# Reading a nanobody interface, side chain by side chain

Our starting design is a nanobody that sits against a helix of its target, a phospholipid-binding protein from Cyanobacteriota.

The nanobody: QVQLQESGGGLVQPGGSLRLSCAASGFTLGNSNMYWVRQAPEKGLEWVSTILSRIPISYYKDSVKGRFTVSRDNAKNTLYLQMNSLKPEDAAQYYCAKLGYIPNGSMPEIDSRGQGTQVTVSS

The target: MQSLVATGHTIRGVCYAKTNYLSQSIAALSAIPPERVGLNGEYDYYGLAKRIKTSFHGQVGREAVKQLTVKQRGSAVILSGQVDTLELLDQLVDLALHTEGTTHVEVHDVQVNVLELAQSVRVA

Predicted starting complex, target first:
């Protein structure tokens, strides 16, 4: 299993889903391959990328990912561009890995603007 | 259902050591960014340490850097905090915490935490 590495403000590498292959096997028995399932359950060649973009917008907001590019190559998710923090990138990779249809996430030299994390937290 | 249970606290003298444990259930700990936070009497929650899930980086509050080490054992689904060279100012209730998703660059919010474990440092 490959993991991400940091060189300065640049992150690259590949993360493979620690897949429950039984879940993927069940999805693979459907009429539509999981990575081709669109936003409304229809066949969509780019369904995975669209579902991931929608998930990013819903979970972290459009502003947080405005400089991040999400593409798919089959069941591989490709991230490039910029994000503000290491924590955000780590969360986005995890979210992509847990999206149905993803086998792995390739991080293609994503730039991280701020390496420091917040020094305080809030209790909801 | 996400649950976190801290243990390993106790009473130690200044300069002593303790190892805190955080047993996780209801989620895979190695897939989440995890925090150690602490709360002393009459104070708010204070961040202590972070361990990221996909990027092999851990962070520490400056006052504990070099003395505290965060780690995890994914086979046991357990997070650890090794605390060495303990000082009276380290006395607090210690919590492990799972971070929620951070919207729009907002301050991080804790999604879940346990009941905590008390660390007391006295001569």
């Amino acid at each position: 299993m490959q993991s991400l590495v940091a060189t300065g403000h640049t992150i690259r590498g590949v993360c493979y889903a620690k897949t429950n292959y039984l879940s993927q096997s069940i999805a693979a028995l459907s009429a539509i391959p999981p990575e081709r399932v669109g936003l409304n359950g229809e066949y969509d060649y780019y369904g995975l990328a669209k579902r991931i973009k929608t998930s990013f917008h819903g979970q972290v907001g459009r502003e947080a990912v405005k400089q991040l590019t999400v593409k798919q190559r089959g069941s591989a998710v490709i991230l490039s561009g910029q994000v503000d923090t290491l924590e955000l990138l780590d969360q986005l990779v995890d979210l992509a890995l847990h999206t149905e249809g993803t086998t792995h996430v390739e991080v293609h030299d994503v730039q991280v603007n701020v390496l420091e994390l917040a020094q305080s937290v809030r209790v909801a | 259902q996400v649950q976190l249970q801290e243990s390993g606290g106790g009473l130690v003298q200044p300069g002593g050591s303790l190892r805190l444990s955080c047993a996780a259930s209801g989620f895979t700990l190695g897939n989440s960014n995890m925090y150690w936070v602490r709360q002393a009497p009459e104070k708010g929650l204070e961040w202590v340490s972070t361990i990221l899930s996909r990027i092999p980086i851990s962070y520490y509050k400056d006052s504990v850097k070099g003395r505290f080490t965060v780690s995890r054992d994914n086979a046991k689904n357990t997070l650890y905090l090794q605390m060495n060279s303990l000082k009276p100012e380290d006395a607090a209730q210690y919590y492990c915490a799972k971070l929620g998703y951070i919207p729009n660059g907002s301050m991080p919010e804790i999604d879940s935490r346990g009941q905590g474990t008390q660390v007391t440092v006295s001569s």

We number each chain sequentially, without an antibody numbering scheme. The binder's CDR2 lies along the target helix from L86 to L97, hydrogen bonding to D90. CDR1 reaches the target's E87 and D90, while CDR3 meets Q91 and the tail around V121 and R122.

All the structures and outcomes we discuss are computed predictions, not measurements. We compare each variant with its parent, the best design up to that point.

## 1. N31Y

We begin in CDR1, where N31 only grazes the target's K18 and D94. With N31Y applied, binding is predicted to be maintained. The tyrosine rests against the target's K18, but this peripheral contact seems to add little, and we keep the parent.

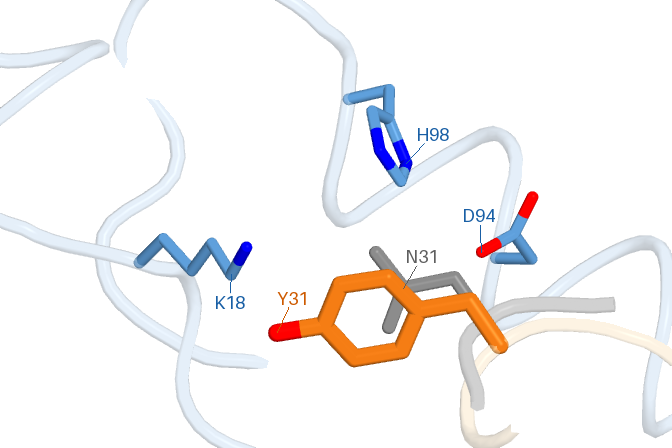
N31Y near target K18, D94 and H98, with the old side chain gray, the new one orange and target residues blue. In every panel, a dashed line is a polar contact in that particular model; the text follows the consensus of the predictions, so the two can differ.

## 2. R54T

In CDR2, R54 forms a salt bridge with the target's D94, lies against D90, V93 and L97, and bonds to D90 through its backbone. The R54T variant's modelled binding is stronger than the parent's, so it becomes our new parent.

Threonine keeps the backbone bond and the V93 contact, and trades the salt bridge for a hydrogen bond to D94. A short polar side chain probably fits this close to the helix with less flexibility to give up. Nearby, binder L52 gains contact with target D90, while binder S53 loses its backbone bond to it.

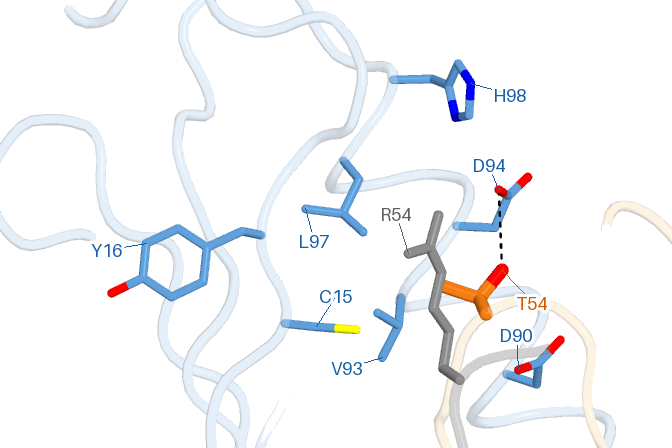
R54T beside target D90, V93, D94 and L97.

## 3. I55F

Next door, binder I55 touches the target's L4, L89, D90 and V93, with a backbone hydrogen bond to D90. I55F, we note, weakens predicted affinity.

The ring additionally reaches target C15 and L86, but hydrogen bonds disappear between binder T54 and target D94, and between binder Y101 and target Q59. The extra bulk may nudge the binder out of position. Isoleucine stays.

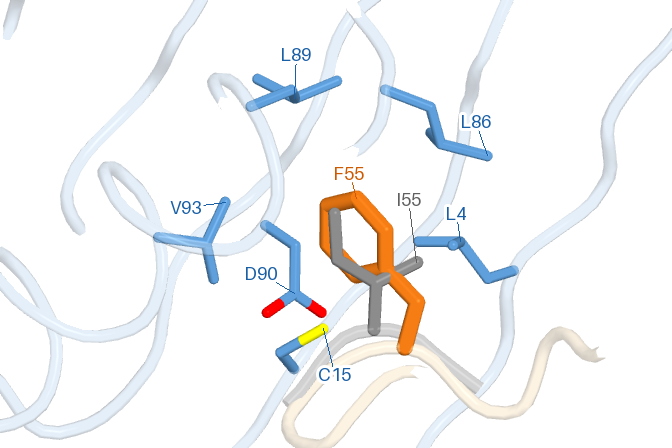
I55F among target L4, C15, L86, L89, D90 and V93.

## 4. P56G and Y101R

Now two mutations come together. P56 in CDR2 rests on the target's Q2 and L4, and Y101 in CDR3 hydrogen bonds to the target's Q91 and the backbone of Q59. With P56G and Y101R applied, predicted binding is greatly enhanced, and both carry forward.

G56 just brushes target S3, and R101 hydrogen bonds to target Q59. Binder I55 gains a backbone-to-backbone bond with target L4, which binder I57 now touches too. Target D90 gains a hydrogen bond from binder N33 and loses one from S53. Glycine may free CDR2 to pair with the target's backbone, but we cannot divide the credit between the mutations.

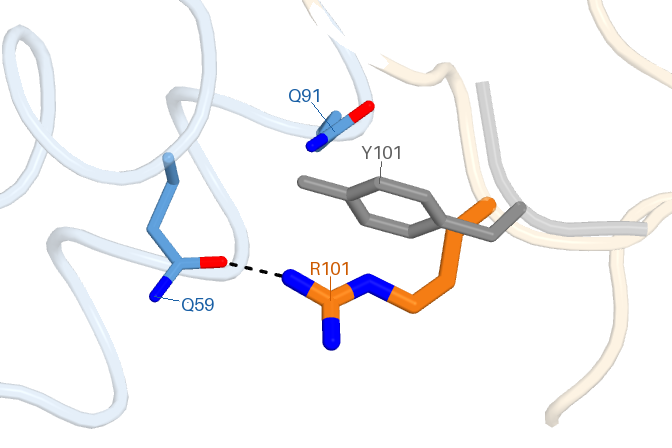
Y101R beside target Q59 and Q91.

## 5. T54M

Binder T54 contacts the target's V93, hydrogen bonds to D94 and holds D90 through its backbone. For the T54M variant, computed binding is weaker than the parent's.

Methionine extends to target L97 but gives up the bond to D94. The added nonpolar contact apparently cannot replace the hydroxyl, so we keep threonine.

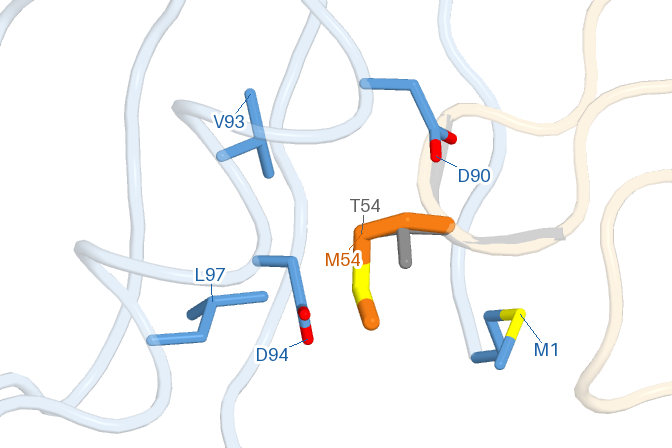
T54M beside target D90, V93, D94 and L97.

## 6. L52N

L52, in CDR2, lies across the target's L86, E87 and D90. L52N sharply weakens predicted affinity.

Asparagine retains only the D90 contact. Although similar in size to leucine, it probably covers the helix less well and buries a polar amide without a partner. Leucine stays.

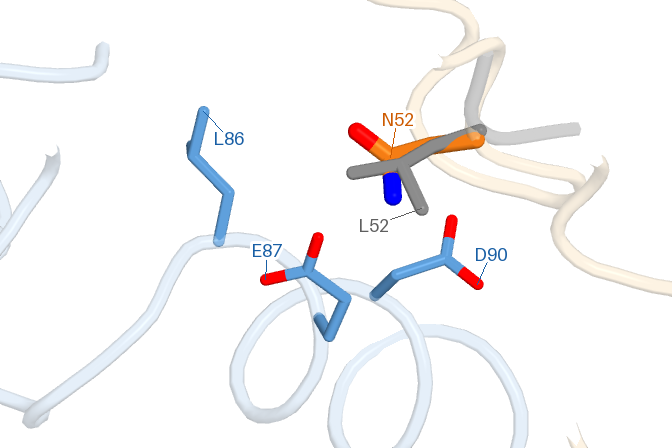
L52N facing target L86, E87 and D90.

## 7. M107L and I110L

In CDR3, M107 leans on the target's A118, and I110 on its V121. With M107L and I110L applied, binding is expected to hold steady.

L107 only skims A118, whereas L110 keeps V121 and adds a backbone-to-backbone bond with target R122. The changes may offset each other, or each may matter little. Neither carries forward.

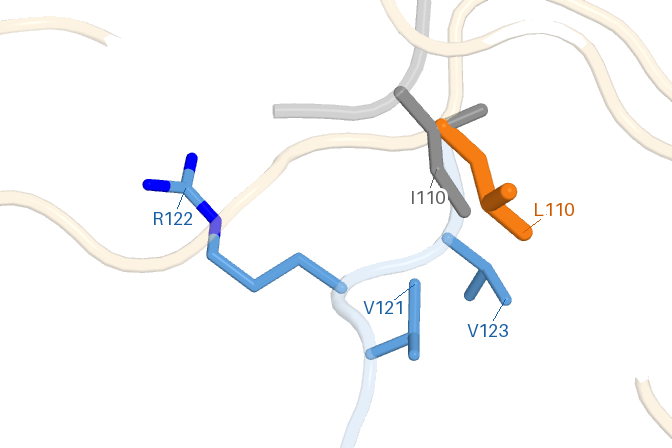
I110L alongside target V121, R122 and V123.

## 8. I102V

Binder I102, also in CDR3, touches the target's E87 and Q91, and its backbone bonds to Q91. The I102V variant's predicted binding is on par with the parent's.

Yet the shorter valine makes no consistent target contact. Binder Y59 and P108 pick up target E116 and L117 respectively, which might compensate, though the contacts do not settle it. We keep the parent.

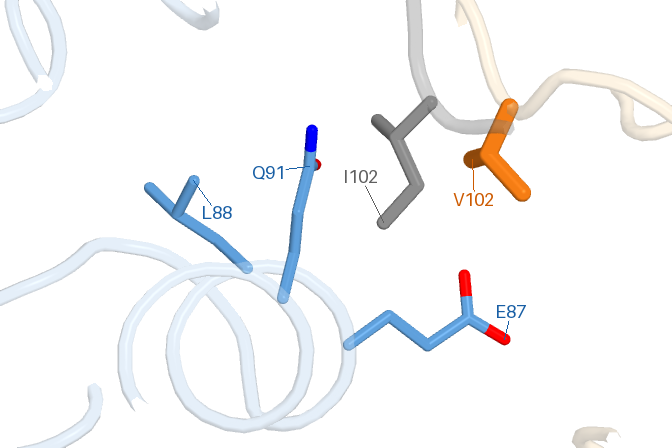
I102V near target E87, L88 and Q91.

## 9. I55Y

Back in CDR2, I55 now sits against the target's L4, D90 and V93, with backbone bonds to L4 and D90. I55Y greatly lowers predicted affinity, and isoleucine stays.

This variant cannot be placed reliably on the target, so we have no new contacts to read. Taken with phenylalanine, it suggests that an aromatic ring is too bulky here.

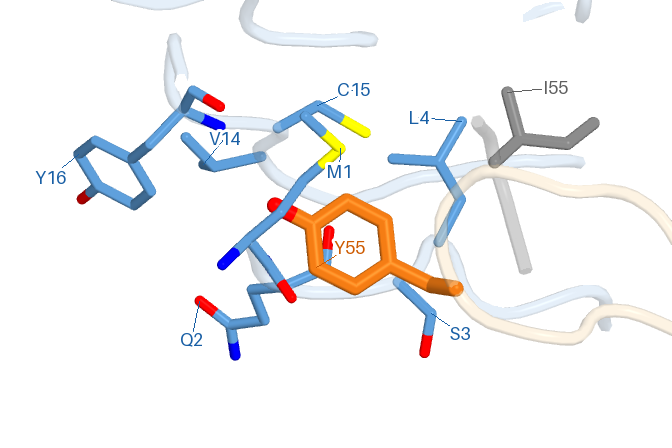
I55Y, laid onto the parent's pose, near target Q2, S3, L4 and C15.

## 10. N31Y and G56D

Binder N31 lightly touches the target's K18, as binder G56 does its S3. With N31Y and G56D applied, modelled binding is reduced, and we keep neither.

Y31 hardly engages K18. D56 settles against target Q2, and binder I55 loses its backbone pairing with target L4. Since N31Y alone was neutral in an earlier parent, G56D is the likelier cause, perhaps because aspartate restricts the loop's shape.

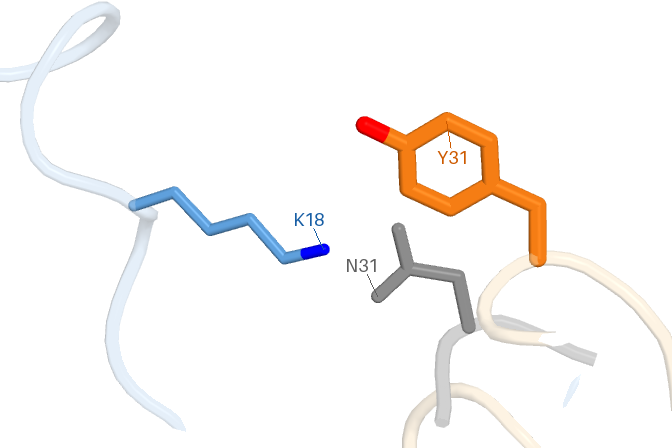
N31Y beside target K18.

## 11. I57L

I57, in CDR2, nestles among the target's L4, I11 and L86. The I57L variant is predicted to bind more weakly than the parent.

Leucine keeps L4 and I11 and reaches target V5, but lets go of L86. Isoleucine's branching seems better suited to bridging the target's N-terminal segment and its helix, so it stays.

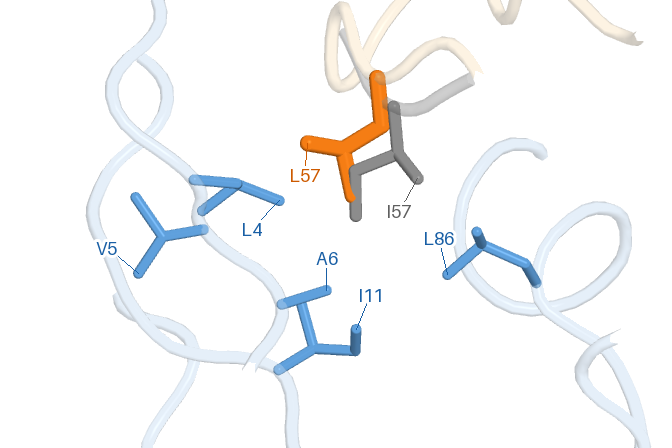
I57L among target L4, V5, I11 and L86.

## 12. T54Y

We return to binder T54, which touches the target's V93 and hydrogen bonds to D90 and D94. T54Y weakens computed affinity by a wide margin.

Tyrosine keeps the backbone bond and lies against target D90, D94 and H98, but loses both the V93 contact and the D94 hydrogen bond. Arginine, methionine and tyrosine all trail threonine, which suggests a site suited to a compact polar residue. The parent stands.

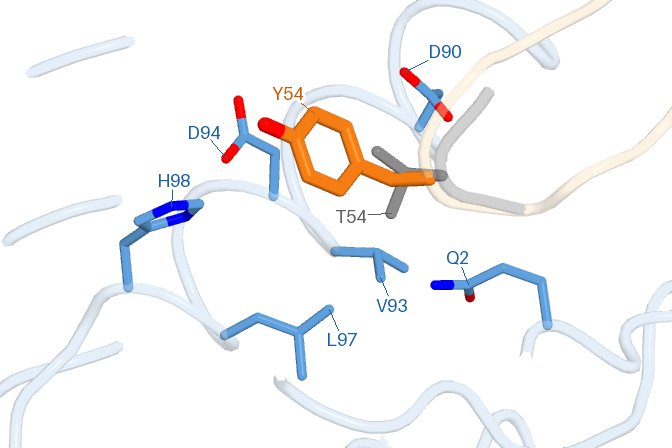
T54Y beside target D90, V93, D94 and H98.

## 13. Y59L

The binder's Y59, in CDR2, covers the target's L86 and E87 and hydrogen bonds to E87. With Y59L applied, binding is predicted to fall.

Leucine touches only L86. It lacks the reach and the hydroxyl to engage the glutamate, which probably explains the loss. We keep tyrosine.

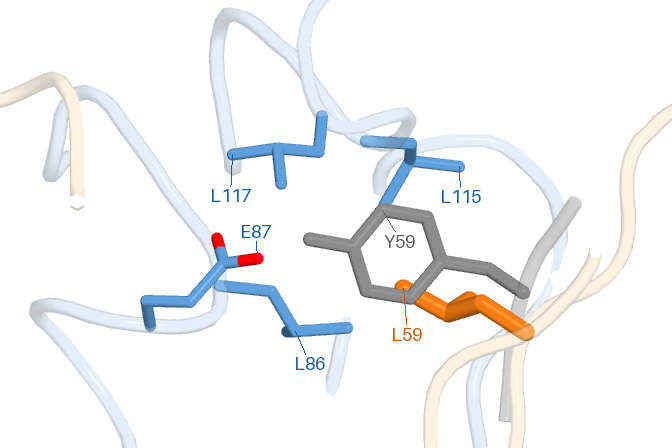
Y59L near target L86, E87, L115 and L117.

## 14. N104H

N104, in CDR3, makes only glancing contact with the target's Q59 and V60. The N104H variant's modelled binding is about level with the parent's.

Histidine finds no lasting partner on the target, and there was presumably little to lose here. The parent is unchanged.

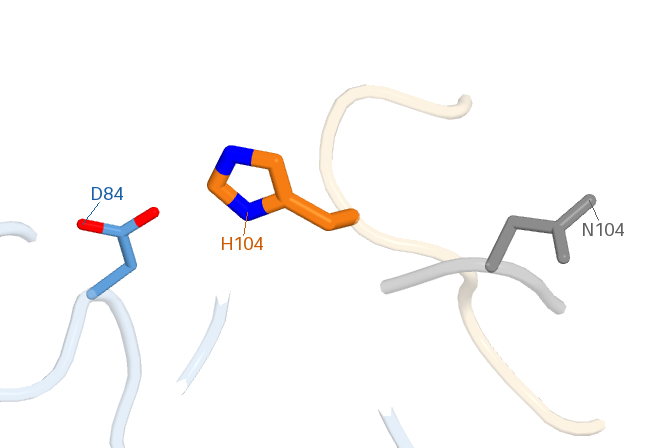
N104H near target D84, with the parent laid onto the variant's pose.

## 15. P108T

Further along CDR3, P108 rests against the target's E87. P108T leaves predicted affinity essentially as is.

Threonine only brushes E87, while binder Y59 gains contact with target E116. The proline ring appears dispensable, but with no clear gain we keep it.

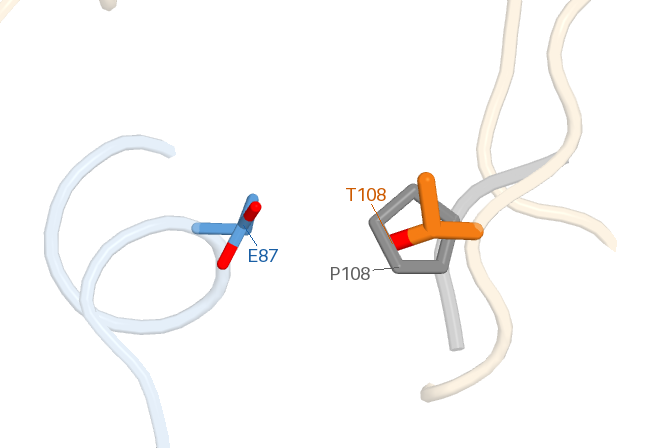
P108T beside target E87.

## 16. N104G

Again we take binder N104, at the fringe of the target's Q59 and V60. With N104G applied, binding is expected to be maintained.

Glycine grazes target V60 and A64. Since enlarging and removing the side chain both change little, it probably carries little of the interface. We stay with the parent.

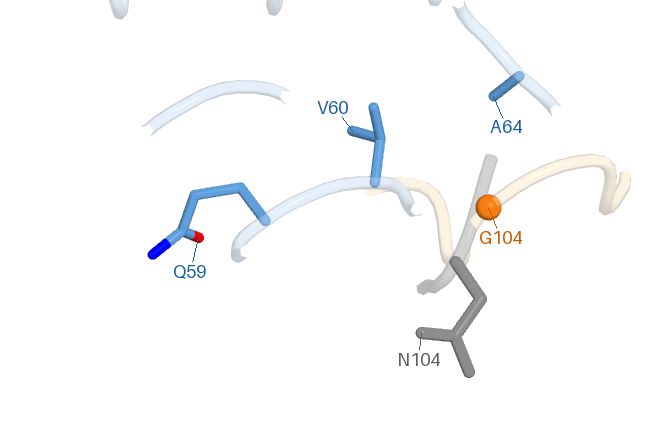
N104G near target Q59, V60 and A64.

## 17. P103K

P103, in CDR3, has no persistent contact with the target. The P103K variant's predicted binding is stronger than the parent's, and we carry it forward.

Lysine itself only skims target Q59 and V60. Elsewhere, binder I102 gains contact with target V60, and binder T50 and S106 gain hydrogen bonds to target E87 and D84 respectively. The benefit may be indirect, with the loss of proline letting the loop settle differently.

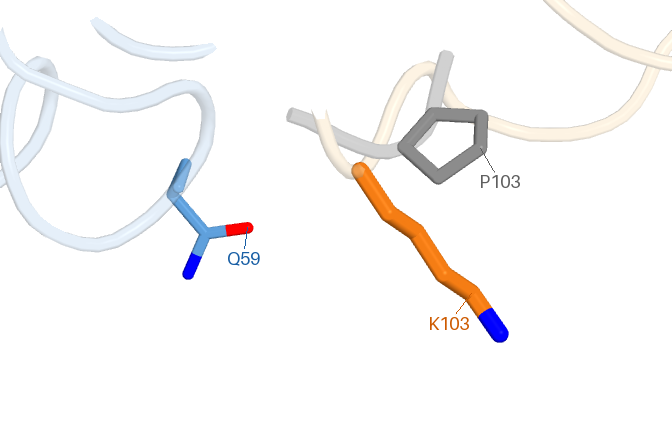
P103K near target Q59.

## What this target wants from a binder

The best design overall carries R54T, P56G, Y101R and P103K. Its predicted binding is far stronger than the starting design's, and its interface is modelled with confidence.

Its sequence: QVQLQESGGGLVQPGGSLRLSCAASGFTLGNSNMYWVRQAPEKGLEWVSTILSTIGISYYKDSVKGRFTVSRDNAKNTLYLQMNSLKPEDAAQYYCAKLGRIKNGSMPEIDSRGQGTQVTVSS

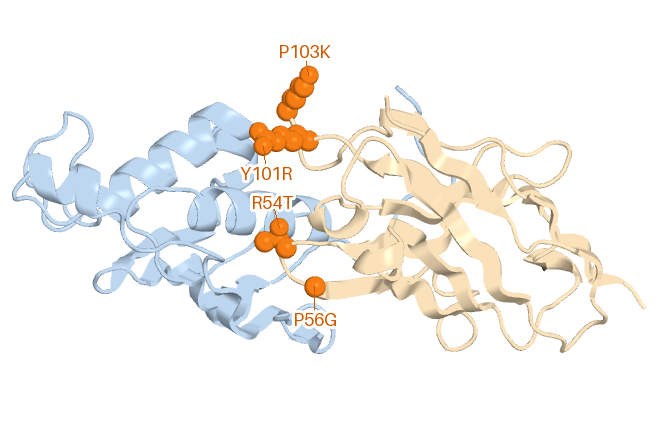
The final complex, with the target pale blue, the binder pale orange and side chains that differ from the start as orange spheres.

The predictions favor a CDR2 closely fitted to the target's helix and N-terminal segment. That means aliphatic side chains at binder L52, I55 and I57, together covering target L4, I11, L86 and V93. It also means hydrogen bond donors for the helix's acids: a compact threonine at binder 54 for target D94, and tyrosine at binder 59 for target E87. Binder N33 and the CDR2 backbone engage target D90.

They also favor glycine at binder 56 with arginine at 101, a gain seen only as a pair, and lysine over proline at 103, possibly for reasons of loop shape. Binder positions 31, 102, 104, 107, 108 and 110 tolerate the mutations tried, without clear benefit.

What the predictions advise against is concentrated in the binder's CDR2: a polar amide at 52, long or bulky side chains at 54, aromatic rings at 55, leucine at 57 or 59, and probably aspartate at 56. Here, reaching more of the target seems to matter less than a snug fit that preserves the hydrogen bonds.